The surface of the Conexibacter blue (type 1) copper domain protein covered by this nanobody consists of a stretch of β-sheet and its neighbouring loops, with aromatic side chains and several arginines. All structures and binding outcomes described here come from computation, not experiment.

Target sequence: MRRRVTCLALLSTGAAALLPAVTGAAGSSGSPAAHAAATRTVVLRDIAFNPSRVTIHRGDRVTWQWRDGRTRHNVTSRSFRSASTRSSGSYSVTFGRPGTFAYHCTLHPGMTGSVVVRR

Starting nanobody: EVQLQASGGGLVQAGGSLRLSCAASGSSFRVEDWAWYRQSPGKERELVAKSTSRGTSYADSVKGRFTISNDAAKNTVDLQMNSLKPEDTAVYYCNADVEYRSNGFSIRDSVWGQGTQVTVSS

Here is the predicted structure of the unmutated complex.
Amino acid sequence: MRRRVTCLALLSTGAAALLPAVTGAAGSSGSPAAHAAATRTVVLRDIAFNPSRVTIHRGDRVTWQWRDGRTRHNVTSRSFRSASTRSSGSYSVTFGRPGTFAYHCTLHPGMTGSVVVRR
Amino acid sequence: EVQLQASGGGLVQAGGSLRLSCAASGSSFRVEDWAWYRQSPGKERELVAKSTSRGTSYADSVKGRFTISNDAAKNTVDLQMNSLKPEDTAVYYCNADVEYRSNGFSIRDSVWGQGTQVTVSS
Repeated sequence: MRRRVTCLALLSTGAAALLPAVTGAAGSSGSPAAHAAATRTVVLRDIAFNPSRVTIHRGDRVTWQWRDGRTRHNVTSRSFRSASTRSSGSYSVTFGRPGTFAYHCTLHPGMTGSVVVRR
Repeated sequence: EVQLQASGGGLVQAGGSLRLSCAASGSSFRVEDWAWYRQSPGKERELVAKSTSRGTSYADSVKGRFTISNDAAKNTVDLQMNSLKPEDTAVYYCNADVEYRSNGFSIRDSVWGQGTQVTVSS
């Protein structure tokens, strides 16, 4: 498999687009803006999950990336489907319900993590 | 857990045809994308054909000769290889991006089959 990584220098000519004025009919509302779906990354390195605890919102994704050389790890969970033992690649889970979801690597005692999913 | 089994390789004379097949097996999964790769001795594994929800794509070296197709009901992907040339000799691998959905989670993982040898003689 041949990979070409081309670093593209972005030359931004700064065209500041001013947002158009919204209609001023809305009264004061305390409603927060809707949370946009996001992805958080957990790196497997130094026989650890980095970070070991992530907090996300419902609908967000966590992606685990194996970056511990030849050392093999898994992501074992009783809640979400576990990632099998491997030394490279990535694994993604989108969390559709709130809760705290623990996981660990079965090969390395003490290698643990959790995903805290808010509303 | 999802396993891919490739088959259909063998020896064929130049100008001939072969059809490779790959079947995914397991529980509670759906295949999102299929691909075929190949690897000749001393070379890197290269993408040959890909099938996604947006359509199919092919390496330039095989366009017009190879056709990827899949059967969602059977969880299979095929590679029809026509007008074979000696340079098509390689181990062919199927690859799939699979999705598991259960209990409020959606998981995406990439899985690989074991290779099947294709040898094209002059």

Numbering is sequential along each chain, not by an antibody scheme, and residues belong to the binder unless marked as the target's. At the start, CDR3 residues Ser106 and Arg108 pair backbone to backbone with target Thr94 and Ser92. Phe105 lies among target Ser79, Phe80, Val93, Phe95, Arg97 and Phe101, and Ile107 against target Arg81, Tyr91 and Val93. Asp109 meets target Tyr91 and forms a salt bridge with target Arg86. Tyr100 and framework Glu1 contact target Arg81. Each variant is made from, and compared with, the best design so far, called the baseline. Swaps lie in CDR3 unless noted.

The first variant combines S27N in CDR1 with F105L, I107P and D109S, and comes out far behind in the prediction. It cannot be placed reliably on the target. Ser27 has no steady contact to lose, so likelier causes are the missing aromatic ring, the missing charge opposite target Arg86, or a proline distorting the paired backbone.

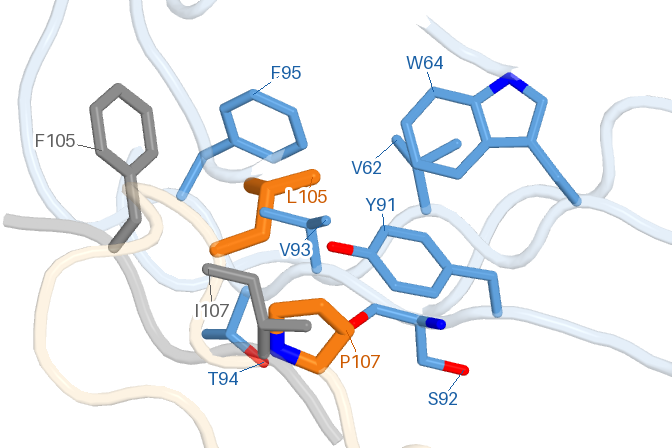
F105L and I107P, overlaid on the baseline pose near target Tyr91, Val93 and Phe95, with old side chains gray, new ones orange and target residues blue. Each close-up shows one of several predicted models, with close polar atoms joined by dashes; some don't hold up in repeat predictions, and the text doesn't count them.

The pair N103G and S106R is predicted to boost binding. Where Asn103 only grazes target Arg97, Gly103 hydrogen-bonds to it through the backbone, perhaps helped by glycine's flexibility. Arg106 keeps the backbone bond to target Thr94 and lays its longer side chain against that residue. Either swap could be responsible, and both enter the baseline.

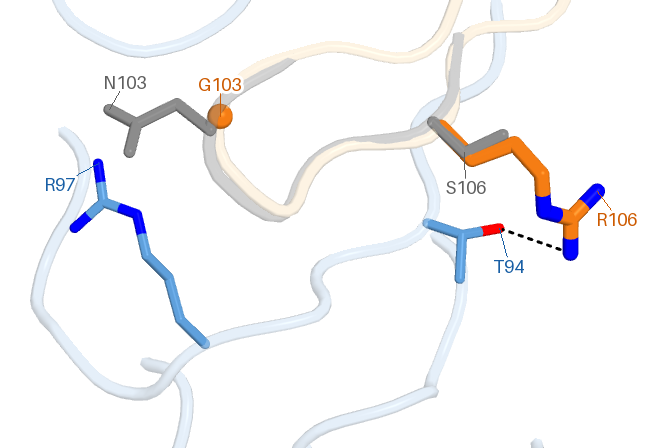
S106R and N103G beside target Thr94 and Arg97.

A variant with G103L, G104S, F105Y and R106K underperforms badly in silico. Leu103 loses the bond to target Arg97, while Tyr105 retains only target Phe80 and Val93 as neighbours, suggesting that its hydroxyl suits this largely nonpolar site poorly. The other swaps look milder: Ser104 keeps Gly104's backbone bond to target Gly96 and adds contact with target Arg97, and Lys106 preserves arginine's contacts.

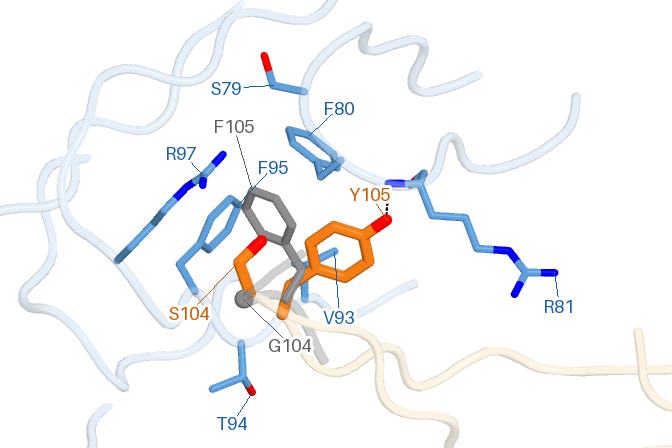
F105Y and G104S with target Phe80, Val93, Phe95 and Arg97.

With G104A and R106Y, the design comes out ahead in the prediction. Ala104 keeps its backbone bond and now rests against target Gly96 and Arg97, whereas Tyr106 holds target Thr94 by the backbone alone. The pose shifts, and Asp109 gains a hydrogen bond to the backbone of target Ala83. These gains may outweigh the contacts lost, between Tyr100 and target Arg81 and from Gly103 and Phe105 to target Arg97. Both swaps are carried forward.

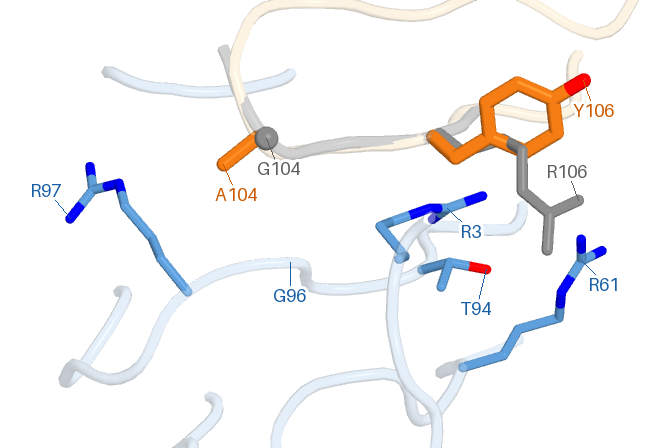
G104A and R106Y near target Thr94, Gly96 and Arg97.

Together, A104Q and D109E are predicted to diminish binding sharply. No dependable binding geometry emerges. Glutamine may be too large for alanine's place beside target Gly96 and Arg97, and glutamate, though still acidic, may be too long to reproduce aspartate's bonds to target Ala83 and Arg86.

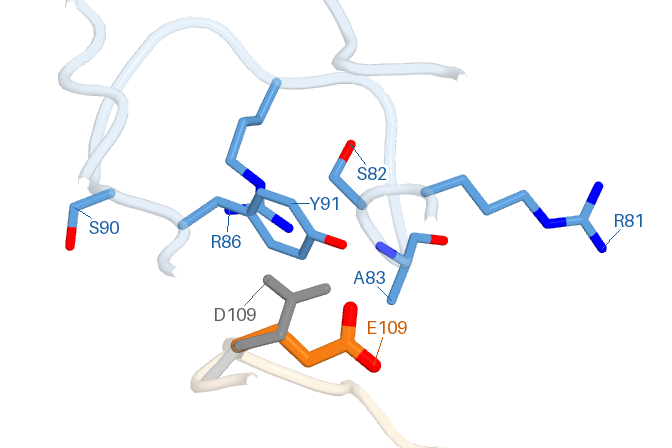
D109E, overlaid on the baseline pose near target Ala83, Arg86 and Tyr91.

The variant carrying S102R, G103N, A104G and R108S falls far behind in the prediction. Its placement is uncertain. Gly104 gives up the methyl group beside target Gly96 and Arg97, but the other old contacts explain little: Ser102 only brushes target Ser79, Gly103 has no steady partner, and Arg108 bonds to target Ser92 through its backbone.

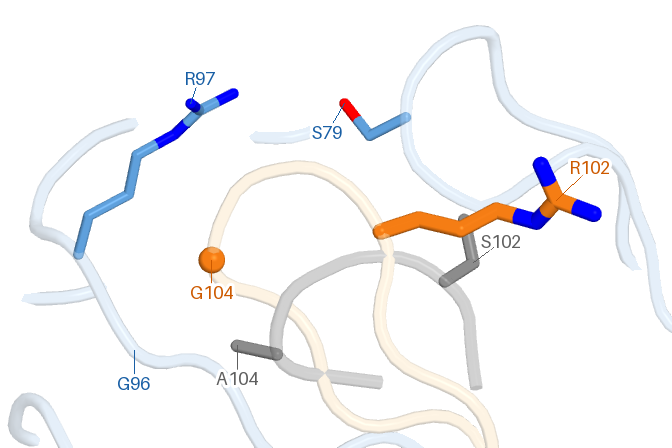
A104G and S102R with target Ser79, Gly96 and Arg97.

A design bearing A104P and F105P severely underperforms in silico. It too yields no trustworthy complex. Proline restricts the backbone and lacks an amide hydrogen, so consecutive prolines plausibly disrupt pairing near target Gly96, besides removing the ring that lies against target Val93 and Phe95.

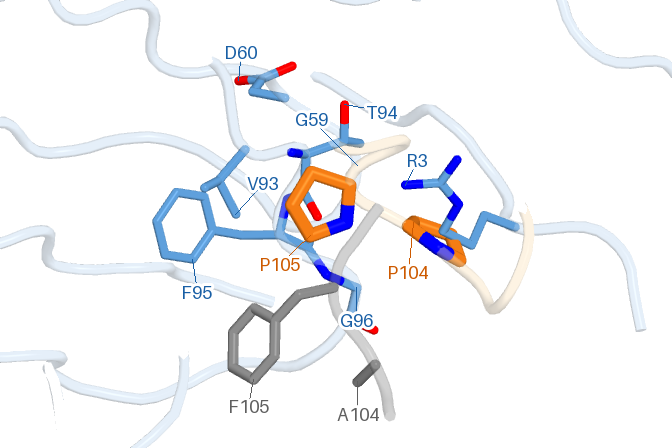
F105P and A104P, overlaid on the baseline pose near target Val93, Phe95 and Gly96.

Combining S28R and E32I in CDR1 with A104S and Y106R is predicted to boost binding. Ser104 retains alanine's contacts and adds a hydrogen bond to target Arg97, a natural partner for a hydroxyl. Arg106 again leans on target Thr94. Neither CDR1 position contacts the target steadily before or after, so the CDR3 swaps are the likelier contributors, although none is isolated. All four join the baseline.

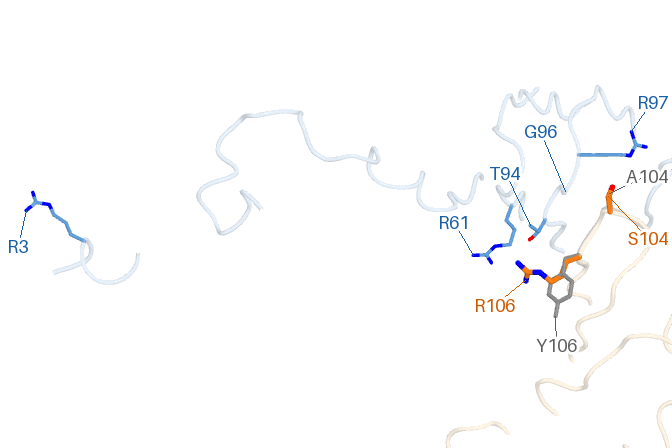
A104S and Y106R beside target Thr94, Gly96 and Arg97.

With S102D, F105I, I107E and S110Q, the variant comes out well behind in the prediction, by a large margin. Its contacts cannot be assigned with confidence. Ser102 and Ser110 are peripheral, so suspicion falls on losing the Phe105 ring and on putting a charge where nonpolar Ile107 meets target Tyr91.

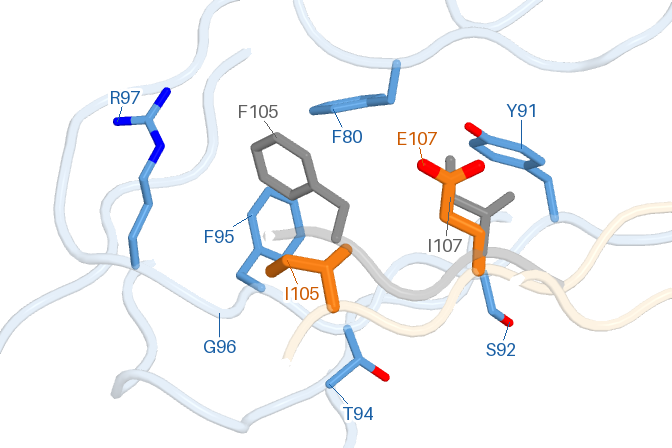
F105I and I107E, overlaid on the baseline pose near target Phe80, Tyr91 and Phe95.

The F105W and R108K variant underperforms in silico. Trp105 keeps phenylalanine's neighbours, reaches target Phe80 and Arg97, and hydrogen-bonds to the backbone of target Ser79. Lys108 maintains the pairing with target Ser92. However, Ser104 loses its hydrogen bond to target Arg97, so the larger ring may gain contacts at its neighbour's expense.

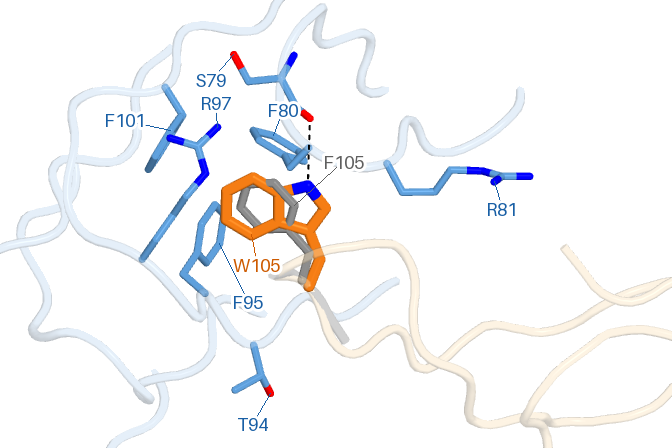
F105W among target Ser79, Phe80, Phe95, Arg97 and Phe101.

Introducing F105L and I107F is predicted to diminish binding greatly. The model finds no convincing arrangement. Both positions stay hydrophobic, which suggests that shape matters too: leucine may not replace a flat ring beside target Phe95 and Phe101, or phenylalanine may crowd target Tyr91.

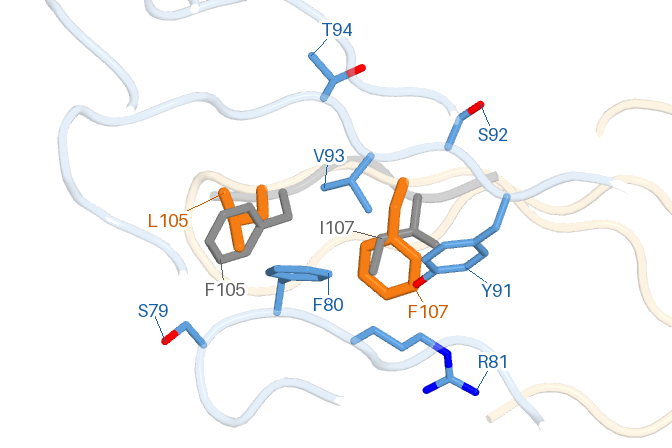
F105L and I107F with target Phe80, Tyr91 and Val93.

A variant joining R28S in CDR1 to S102R, S104G and R106S comes out behind in the prediction. The backbone pairing survives, but Gly104 loses serine's other contacts with target Gly96 and Arg97, and Ser106 no longer lies against target Thr94. Renewed contacts from Gly103 and Phe105 to target Arg97 apparently do not compensate. Position 28 still has no steady partner, and Arg102 only skims the surface.

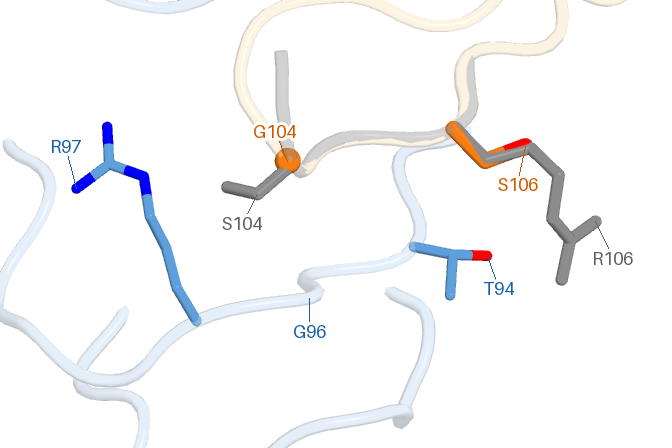
S104G and R106S near target Thr94, Gly96 and Arg97.

With R106H and V111L, the design underperforms heavily in silico. His106 keeps the backbone bond to target Thr94 but loses arginine's packing there. Leu111, like valine, scarcely reaches target Ala83, and Phe105 gains contact with target Phe80. These small changes do not explain so large a drop.

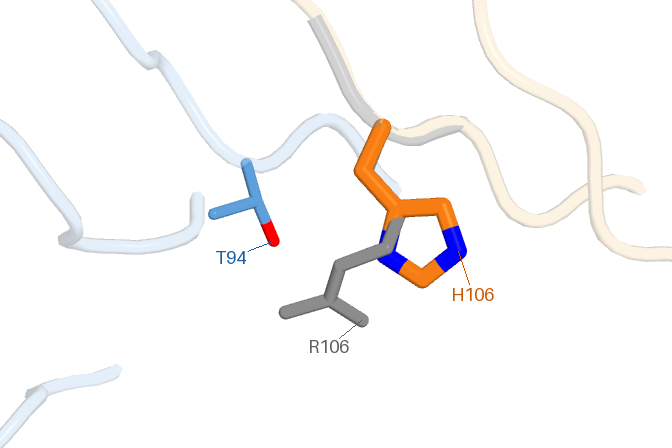
R106H beside target Thr94.

The swaps Y100D and R106S are predicted to diminish binding strongly. Asp100 turns a marginal contact with target Arg81 into a salt bridge, but Ser106 keeps only its backbone bond and the pose shifts. Arg28 and Phe105 gain contacts, while Ser104 loses its packing against target Gly96 and its bond to target Arg97, and Asp109 its bond to target Ala83. The new arrangement seems to compromise both ends of the paired segment.

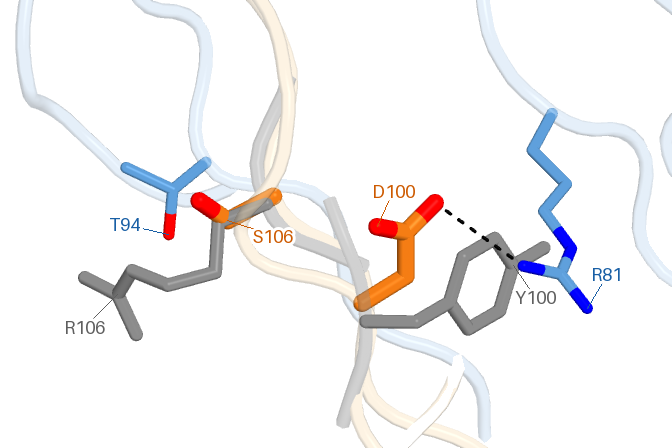
R106S and Y100D with target Arg81 and Thr94.

Pairing S102Y with R106Q leaves the variant behind in the prediction. Tyr102 settles against target Phe80 and Arg81, well beyond serine's light touch on target Ser79, and Phe105 and Ile107 gain contacts on the same loop. Gln106 keeps only the backbone bond to target Thr94, and Asp109 loses its bond to target Ala83. These losses may matter more than the added loop coverage.

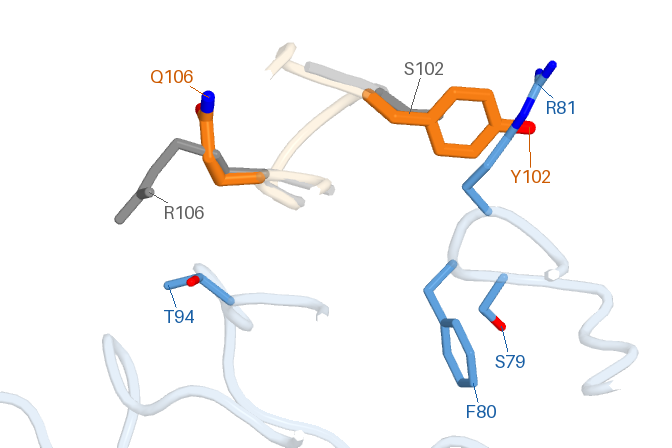
R106Q and S102Y near target Phe80, Arg81 and Thr94.

The variant with D109K and S110T greatly underperforms in silico. Lys109 still meets target Tyr91 but loses the bonds to target Ala83 and Arg86, and probably repels that arginine. A new backbone hydrogen bond from Thr110 to target Arg86 does not rescue the design, nor do added contacts with target Phe80 and Arg81.

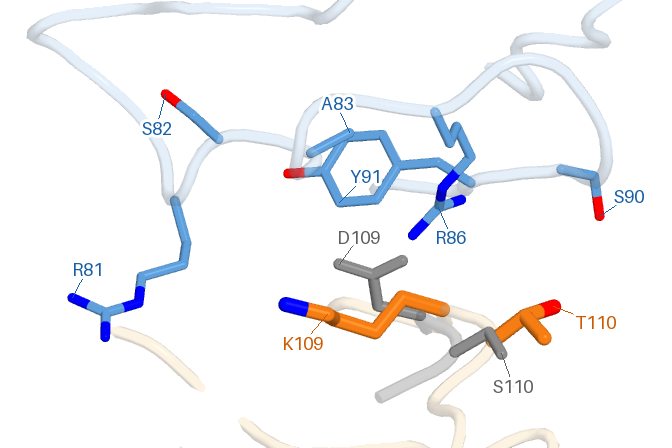
D109K and S110T with target Ala83, Arg86 and Tyr91.

With Y100F and D109E, the design comes out far behind in the prediction. Phe100 sits more closely against target Arg81 than tyrosine does, and Phe105 and Ile107 gain loop contacts. Glu109 keeps target Tyr91 as a neighbour but, like lysine, bonds to neither target Ala83 nor target Arg86. Side-chain length therefore appears to matter here as well as charge.

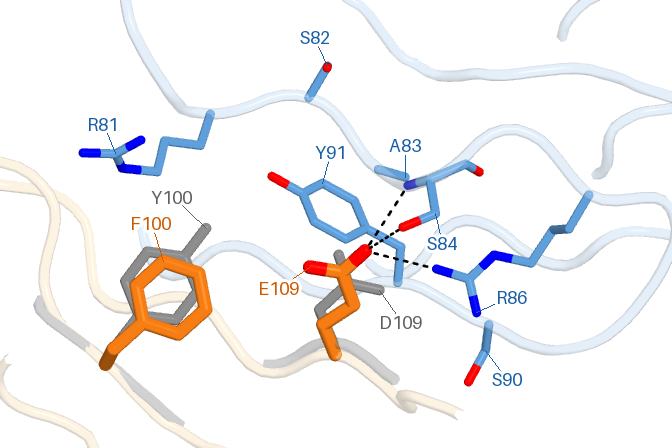
D109E and Y100F near target Arg81, Ala83, Arg86 and Tyr91.

The best design overall is the baseline formed by S28R, E32I, A104S and Y106R. It differs from the starting nanobody by S28R, E32I, N103G, G104S and S106R, comes out far ahead of it in the prediction, and has a confidently modelled interface.

Final nanobody: EVQLQASGGGLVQAGGSLRLSCAASGSRFRVIDWAWYRQSPGKERELVAKSTSRGTSYADSVKGRFTISNDAAKNTVDLQMNSLKPEDTAVYYCNADVEYRSGSFRIRDSVWGQGTQVTVSS

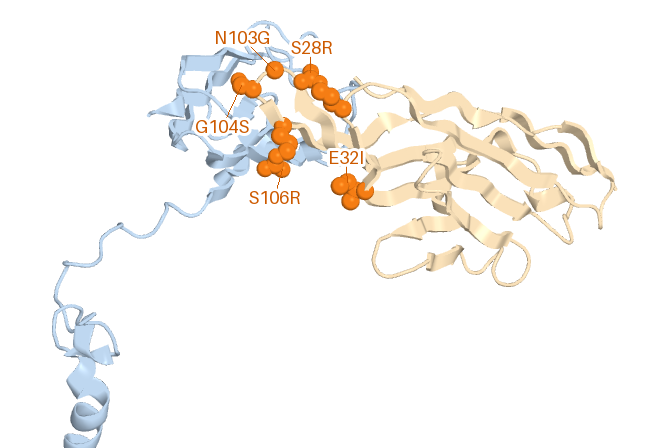
The final complex, with the target pale blue, the binder pale orange and side chains that differ from the start as orange spheres.

Against this target, the predictions favor a CDR3 whose positions 104, 106 and 108 pair through the backbone with target Gly96, Thr94 and Ser92. Because swaps always come in groups, the side-chain preferences are inferences. Position 104 suits a small residue, especially serine, which can hydrogen-bond to target Arg97. Position 105 favors phenylalanine against target Val93, Phe95 and Phe101, and every variant replacing it falls behind. Arginine at 106 adds packing against target Thr94, although tyrosine also appears in an improved design. Position 107 favors isoleucine beside target Tyr91, and position 109 favors aspartate, with the charge and reach to engage target Arg86 and Ala83. The predictions argue against proline in this segment, a bulky residue at 104, and lengthening Asp109 or removing its negative charge. They also discourage gaining contacts around target Phe80 and Arg81 at the expense of those made by residues 104 to 109.